# Editing a minibinder against N-(5'-phosphoribosyl)anthranilate isomerase

The target is N-(5'-phosphoribosyl)anthranilate isomerase from Bacteroidota.

Target sequence: MKLKVCGLNNPENIAEIANLKPDFMGFIFYPKSSRYINNSISLETLSSISYETKKVGVFVNAAIDEIVTTFNKFKLDYVQLHGNEDTAFCARLFLKQIPVIKAFKVDAWFNFNQIDTFIPFCSFFLFDKTGDLPGGNGKKYSWDILKNYQYKLPFFLSGGISHDDVDRIAELDNEMLYAIDINSRFELTPGIKNVEKVRSFKNKLNTIINQNKEFAEK

Starting binder, the first template: MSKSQYELARRIFDAAAELDDPFSPEEERELRRFLRELFREFGLPASEATIDMLVELARELVRELR

Computed backbone of the complex, before any changes:
């Protein structure tokens, strides 16, 4: 199981998290975000990240030309679309050979059948559990609905993931679950990650996933 | 993007770039046939809504190449 660390906006903290070699690091190019990585962050900061870590630019309903410009300027590896971008928007980026992660906000009533048109044009989906659910077990409904995802496009699990969720993640029985996306639950302050908490989670995530893979029949 | 995704994007772009501006009804029928066969070759779902959308993107692309 791969790890994405999202919402990094401080150069020293970026370097610290990059030394952990997560599989993905996310940078938010949406000015209304408290974790916005403003345009004053240097290309040298992002260029110092090992090629083993993929750089993801996160956008919300931005213009295509703005996305393309930012992707090339910072040598990003992926564009994550976290707004209401439709299939045609994804296809336009795809035809420009820009790899897309399309994010969907998932609640207990999410209809997975309506996202099939995105599949040809995306490298990954990201399922963001952001809704509060009634009752004491709201997180249970969010994750149970992921059992209804039957397409073959790999996906990231996101939305309030905490250090204590590793065992629940291991219980998800979906082969397309590719990566875990972490952000706010791993922070000292908005945009500044707690490095030891991220290290501990990464180690736990790798250990449990490797054990599960070792027991799977071919 | 995977190697197959880069190939898919390149083949769609190249097919569109060879069309007239505006392309004829015959060119549109041929493009639709090409896109259906291409998606089948890559093992991808291609609803008629997806094919319709790609034809409209091809019209946009052809105009931009002038």
């Amino acid at each position: 199981m791969k790890l994405k660390v999202c919402g990094l906006n401080n150069p020293e903290n970026i370097a610290e998290i990059a030394n952990l070699k997560p599989d993905f690091m996310g940078f938010i190019f949406y000015p209304k975000s408290s974790r916005y990585i403003n345009n004053s962050i240097s290309l040298e900061t992002l260029s110092s990240i090992s090629y083993e870590t993929k750089k993801v630019g996160v956008f919300v309903n931005a213009a295509i030309d703005e996305i393309v410009t930012t992707f090339n300027k910072f040598k990003l590896d992926y564009v994550q679309l976290h707004g209401n971008e439709d299939t045609a928007f994804c296809a336009r980026l795809f035809l420009k050979q820009i790899p897309v992660i399309k994010a969907f906000k998932v609640d207990a009533w999410f209809n997975f059948n309506q996202i099939d048109t995105f599949i040809p044009f995306c490298s990954f989906f990201l399922f963001d559990k952001t809704g509060d659910l009634p009752g004491g077990n709201g997180k249970k409904y969010s994750w149970d609905i992921l059992k209804n995802y039957q397409y073959k496009l790999p996906f990231f699990l996101s939305g309030g993931i905490s250090h204590d969720d590793v065992d629940r993640i291991a219980e998800l029985d979906n082969e397309m679950l590719y990566a875990i996306d972490i952000n706010s639950r791993f922070e000292l302050t908005p945009g500044i990650k707690n490095v030891e908490k991220v290290r501990s989670f990464k180690n736990k995530l790798n250990t449990i996933i490797n054990q599960n893979k070792e027991f799977a029949e071919k | 993007m995977s190697k197959s995704q880069y190939e898919l994007a390149r083949r769609i772009f190249d097919a569109a770039a060879e069309l007239d501006d505006p392309f004829s009804p015959e060119e549109e029928r041929e493009l639709r046939r090409f896109l259906r066969e291409l998606f089948r070759e890559f093992g991808l779902p291609a609803s008629e809504a997806t094919i319709d959308m790609l034809v409209e993107l091809a019209r946009e692309l052809v105009r931009e190449l002038r």

All structures and outcomes here are computed, so gains and losses reflect predictions rather than measured affinities.

## Variant 1

What does M1S+P45V do in the binder's loops, where M1 rests against target F94, Q97 and P99, and P45 grazes target P120?

Result: A large predicted loss. S1 only brushes target K152, and V45 target D116. The binder shifts and its I12 leaves target L95, possibly because serine cannot replace methionine's long nonpolar anchor.

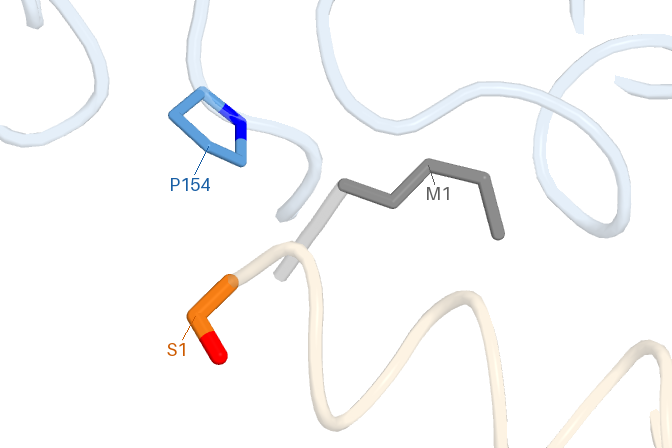
M1S near target P154, with the old binder overlaid on the new pose, the old side chain gray, the new orange and the target blue. Only one of the repeated predictions is pictured each time, with dashes for its possible hydrogen bonds; some don't hold up in repeat predictions, and the text doesn't count them.

## Variant 2

Binder F39, in helix 2, lies against target P120 and F121, while binder P45 skims that proline. What follows from F39I+P45H?

Result: This variant is expected to be a weaker binder. Neither new residue holds a steady contact, and isoleucine may lack the ring's reach.

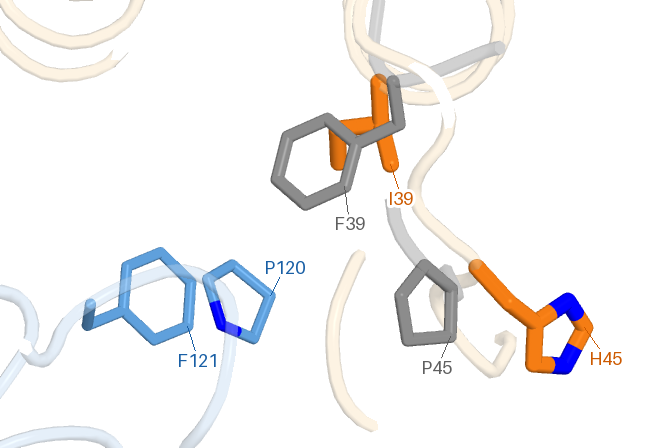
F39I+P45H beside target P120 and F121.

## Variant 3

How does Y6F+F39Y+T50V fare, given that binder Y6 meets target Q97, F39 meets target P120 and F121, and T50 also meets target F121?

Result: The predicted loss is large. F6 has no stable partner, Y39 keeps only target P120, and V50 moves to target T117. Reduced cover over target F121 may contribute.

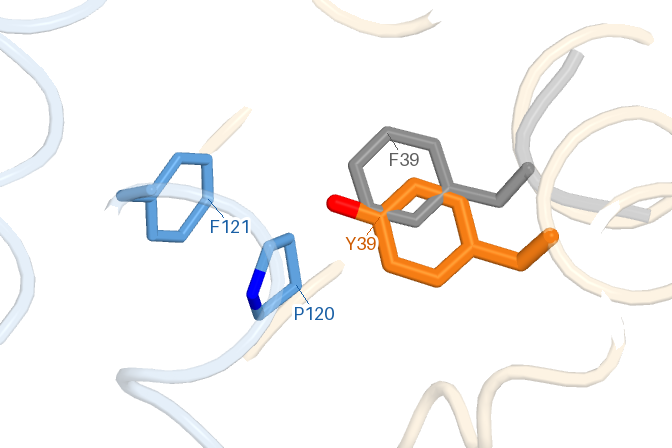
F39Y with target P120 and F121.

## Variant 4

Binder M1 and Q5 share target F94, Q5 hydrogen-bonds to the target's C122 backbone, and binder L54 touches target F121. What happens with M1Q+Q5M+L54W?

Result: A large predicted loss, with no reliable placement of the binder. Methionine lacks glutamine's amide and tryptophan could crowd the interface, but no contacts confirm either explanation.

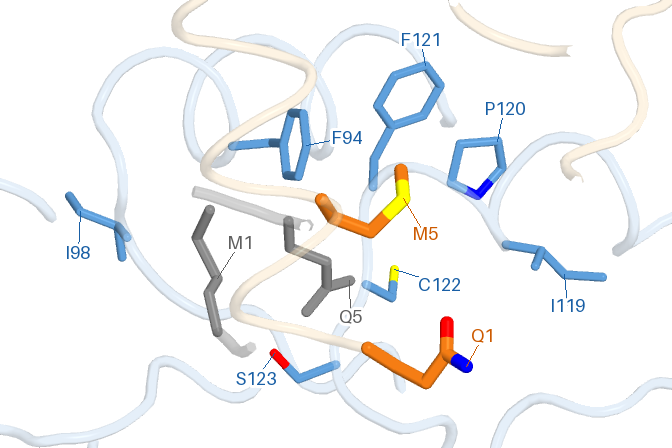
M1Q+Q5M overlaid on the earlier pose, near target F94, P120 and C122.

## Variant 5

What comes of M1W+F39L+L44G, which alters binder M1 on target F94, Q97 and P99, and binder F39 and L44 around target P120?

Result: Weaker binding is predicted. The binder docks differently, with W1 on target S123 and L153, and L39 on target I119 and P120. G44 loses steady contact, probably for want of a side chain.

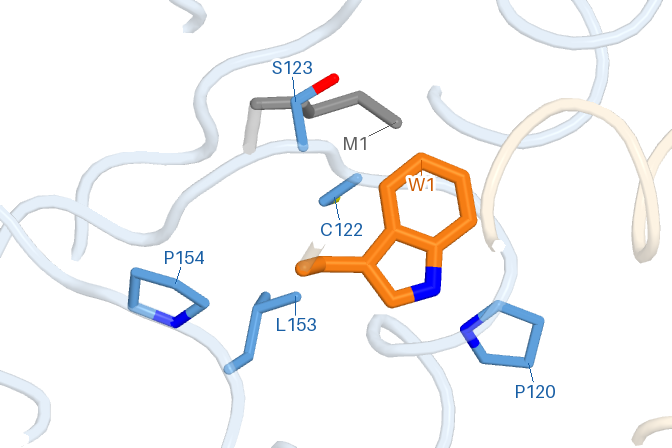
M1W near target S123 and L153, with the old binder overlaid on the new pose.

## Variant 6

Binder M1 covers target F94, Q97 and P99, I12 meets target L95, and S47 grazes target T117. How does M1T+I12M+S47L compare?

Result: A predicted loss. M12 retains target L95 and L47 skims target D116 and T117, but T1 disengages. The missing methionine contacts are the likeliest cause.

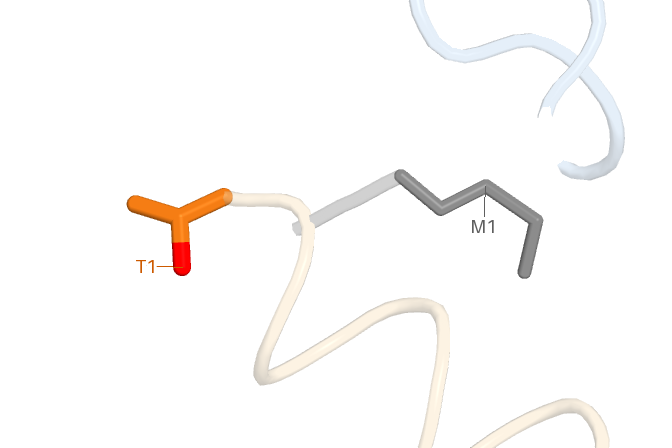
M1T, with the old binder overlaid on the new pose and no target residue close enough to draw.

## Variant 7

Along helix 1, binder Y6, A9 and I12 touch target Q97, F94 and L95, respectively. What does Y6M+A9P+I12L bring?

Result: A much weaker binder is expected. All three positions keep their partners, yet binder M1 loses target F94, Q97 and P99. Proline, unable to donate a backbone hydrogen bond, may distort the helix.

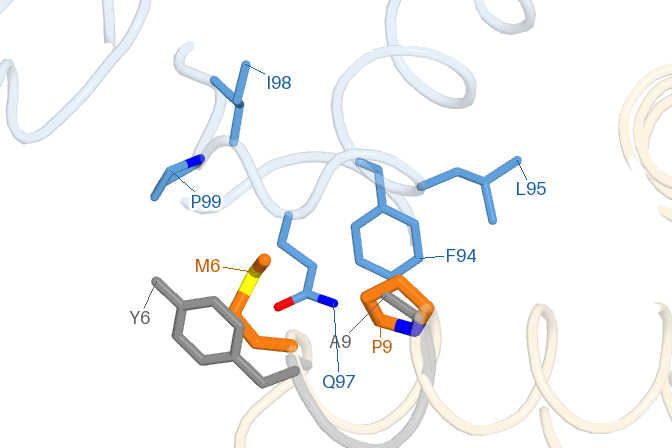
Y6M+A9P facing target F94, L95 and Q97.

## Variant 8

What if M1K+A9G replaces two binder residues that sit against target F94?

Result: The edits give a predicted loss. K1 finds no lasting partner, and the pose shifts, with G9 making a backbone-to-backbone hydrogen bond to target P120. Losing nonpolar packing may let helix 1 slide.

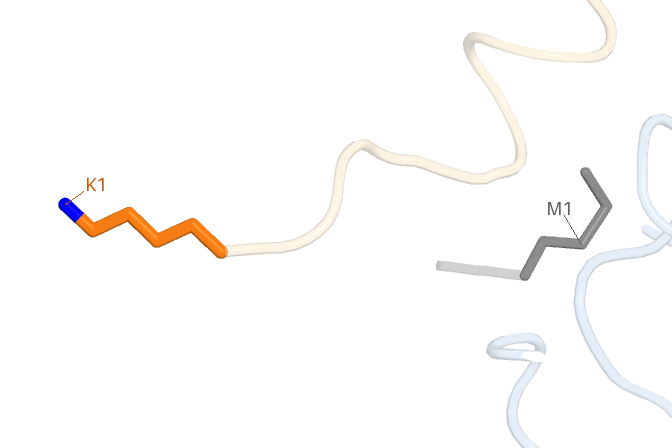
M1K, with the old binder overlaid on the new pose and no target residue within drawing range.

## Variant 9

Binder S47, in a loop, brushes target T117, while A49, in binder helix 3, has no steady contact. What does S47L+A49E do?

Result: A predicted gain, and this becomes the template. L47 lightly touches target D116 and T117, and E49 grazes the latter. These contacts explain little, though glutamate near the helix's start might stabilize it.

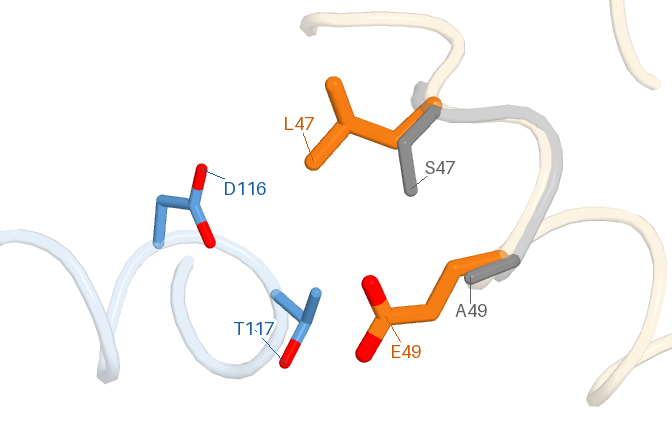
S47L+A49E beside target D116 and T117.

## Variant 10

How does M1N+A9W+L57Q fare, with binder M1 and A9 previously on target F94, and binder L57 on target A91 and R92?

Result: Predicted binding falls sharply. W9 adds a hydrogen bond to the target's L95 backbone and Q57 meets target R92 and L95, but N1 disengages and binder F39 leaves target F121. The additions apparently cannot offset the lost packing.

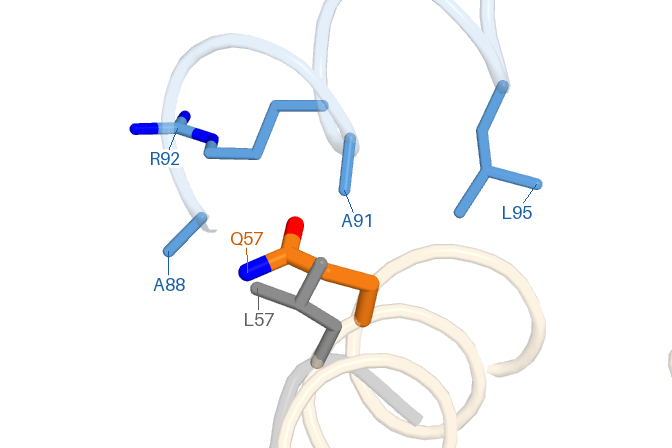
L57Q among target A88, A91, R92 and L95.

## Variant 11

Binder Y6 leans on target Q97 and T50 on target F121, while binder V62 has no stable contact. What follows from Y6A+T50N+V62T?

Result: This is expected to be a stronger binder and becomes the template. A6 hydrogen-bonds through its backbone to target Q97, and T62 stays uninvolved. N50 keeps target F121 and hydrogen-bonds to the target's T117 backbone, while binder L47 settles against target D116. Asparagine's amide plausibly helps, although its effect is not isolated.

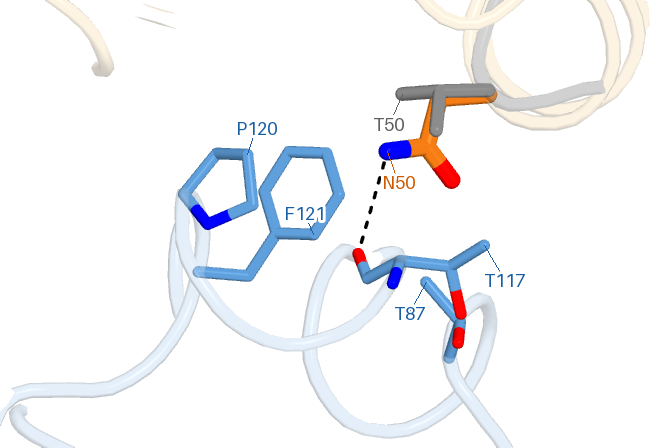
T50N with target T87, T117, P120 and F121.

## Variant 12

What happens with N50Y+M53A, when binder N50 bonds to the target's T117 backbone and binder M53 spans target T87, A88, A91 and F121?

Result: A large predicted loss, leaving no dependable pose. Tyrosine may be too bulky here, or alanine too short to fill methionine's space.

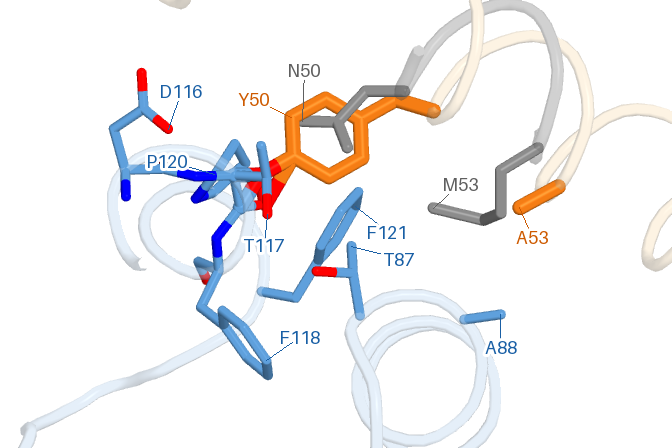
N50Y+M53A near target T87, A88, T117 and F121.

## Variant 13

Binder A9 abuts target F94, and F39 covers target P120 and F121. How does A9S+F39V compare?

Result: The variant is expected to be a far weaker binder, and its position is uncertain. Adding a hydroxyl and removing a ring could weaken both nonpolar patches at once.

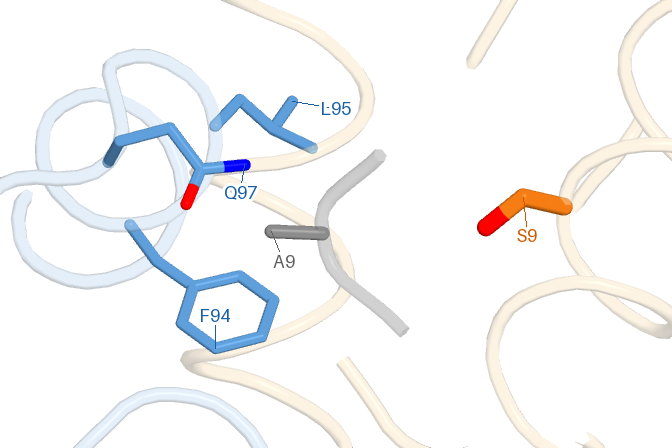
A9S overlaid on the earlier pose, near target F94, L95 and Q97.

## Variant 14

What does M1I+R10S+F39T change, given binder M1 on target F94, Q97 and P99, R10 grazing target Q97, and F39 on target P120 and F121?

Result: A loss is predicted. I1 preserves methionine's partners and S10 hydrogen-bonds to target Q97, but T39 loses contact and binder L44 leaves target P120. The missing ring is the main suspect.

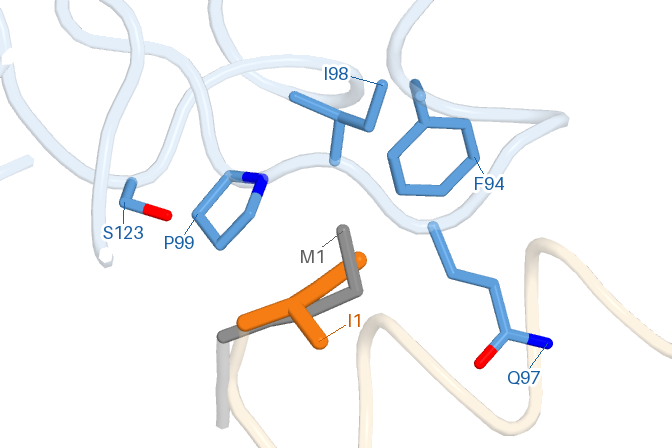
M1I against target F94, Q97 and P99.

## Variant 15

Binder Q5 engages target F94 and C122, I12 touches target L95, and L54 touches target F121. What comes of Q5E+I12F+L54Y?

Result: A weaker binder is expected. Y54 hydrogen-bonds to the target's T117 backbone, but the pose shifts: E5 moves to target I119, F12 only skims target F121, and binder M1 loses its usual partners. Charged glutamate cannot donate glutamine's hydrogen bond, which may contribute.

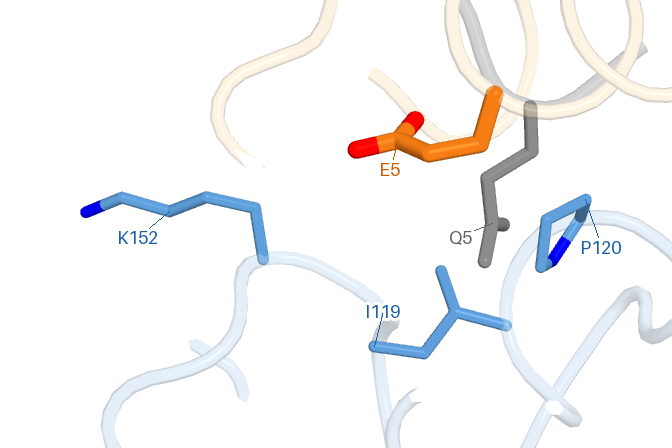
Q5E near target I119, P120 and K152, with the old binder overlaid on the new pose.

## Variant 16

How does Q5R+A6Q+L8I fare, where binder Q5 and L8 flank target F94, Q5 bonds to target C122, and A6 to target Q97?

Result: Predicted binding is essentially unchanged, so the template stays. R5 hydrogen-bonds to the backbones of target I119, P120 and C122, while Q6 and I8 keep their positions' contacts. Arginine seems an adequate substitute donor.

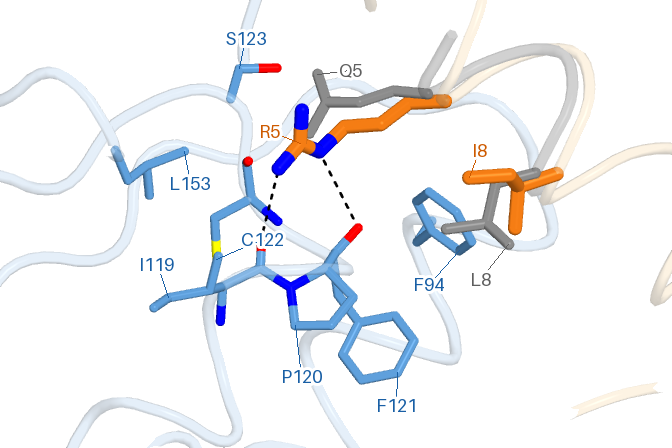
Q5R+L8I with target F94, I119, P120 and C122.

## Variant 17

What does Q5E+A9L do, replacing the binder glutamine bonded to the target's C122 backbone and the alanine against target F94?

Result: It brings a large predicted loss. E5 bonds to target S123 instead, and L9 spreads over target F94, L95 and Q97. Binder A6 and I12 lose their contacts, suggesting that added bulk or the missing donor displaces helix 1.

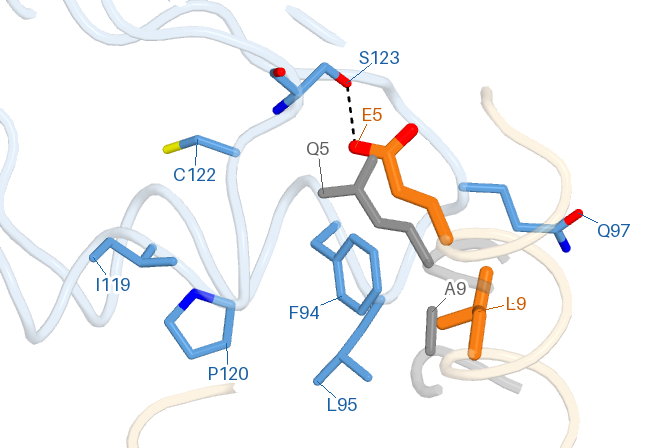
Q5E+A9L near target F94, L95, Q97 and S123.

## Variant 18

Binder R10 brushes target Q97, and loop residue L44 rests on target P120. What follows from R10K+L44F?

Result: No appreciable change is predicted, and the template stands. K10 still grazes target Q97, while F44 reaches target I119 as well as P120. Leucine probably already supplies enough nonpolar surface.

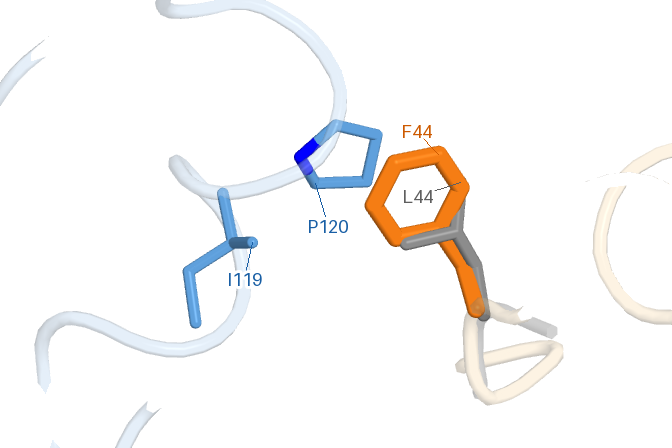
L44F beside target I119 and P120.

## The final design

Variant 11 is the best overall. It carries Y6A+S47L+A49E+T50N+V62T, has a confidently modelled interface, and is expected to be a much stronger binder than the start.

Final sequence: MSKSQAELARRIFDAAAELDDPFSPEEERELRRFLRELFREFGLPALEENIDMLVELARELTRELR

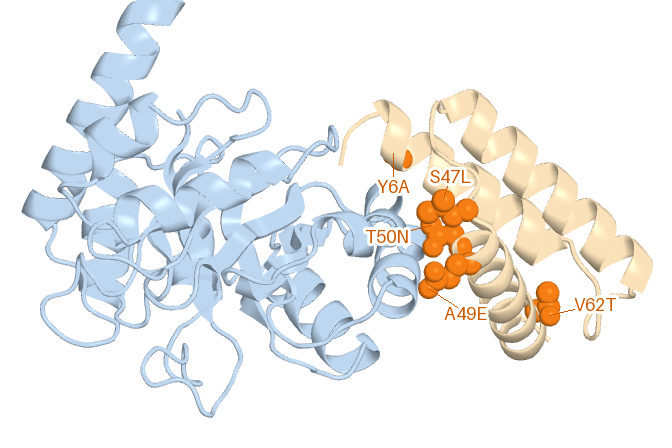
The final complex, with the target pale blue, the binder pale orange and side chains that differ from the start as orange spheres.

## What does this target want from a binder?

The predictions favor nonpolar cover over two patches. Binder M1, L8, A9 and I12 gather around target F94 and L95, while binder F39, L44, M53 and L54 cover target P120 and F121. Position 39 seems best served by phenylalanine and position 9 by alanine, whereas positions 8 and 44 tolerate another sizeable hydrophobic residue.

Polar groups complete the modelled fit: a donor such as glutamine or arginine at binder position 5 for the target's C122 backbone, and asparagine at 50 for its T117 backbone, with binder L47 and E49 nearby. Binder L57 lies against target A91 and R92, and binder E60, never edited, forms a salt bridge with that arginine.

The predictions disfavor variants with polar residues or tryptophan at binder position 1, glutamate at 5, replacements for A9 or F39, large aromatics at 54, or N50Y+M53A. Because every variant combines edits, these preferences remain inferences, but added hydrogen bonds repeatedly fail to rescue designs that lose established packing.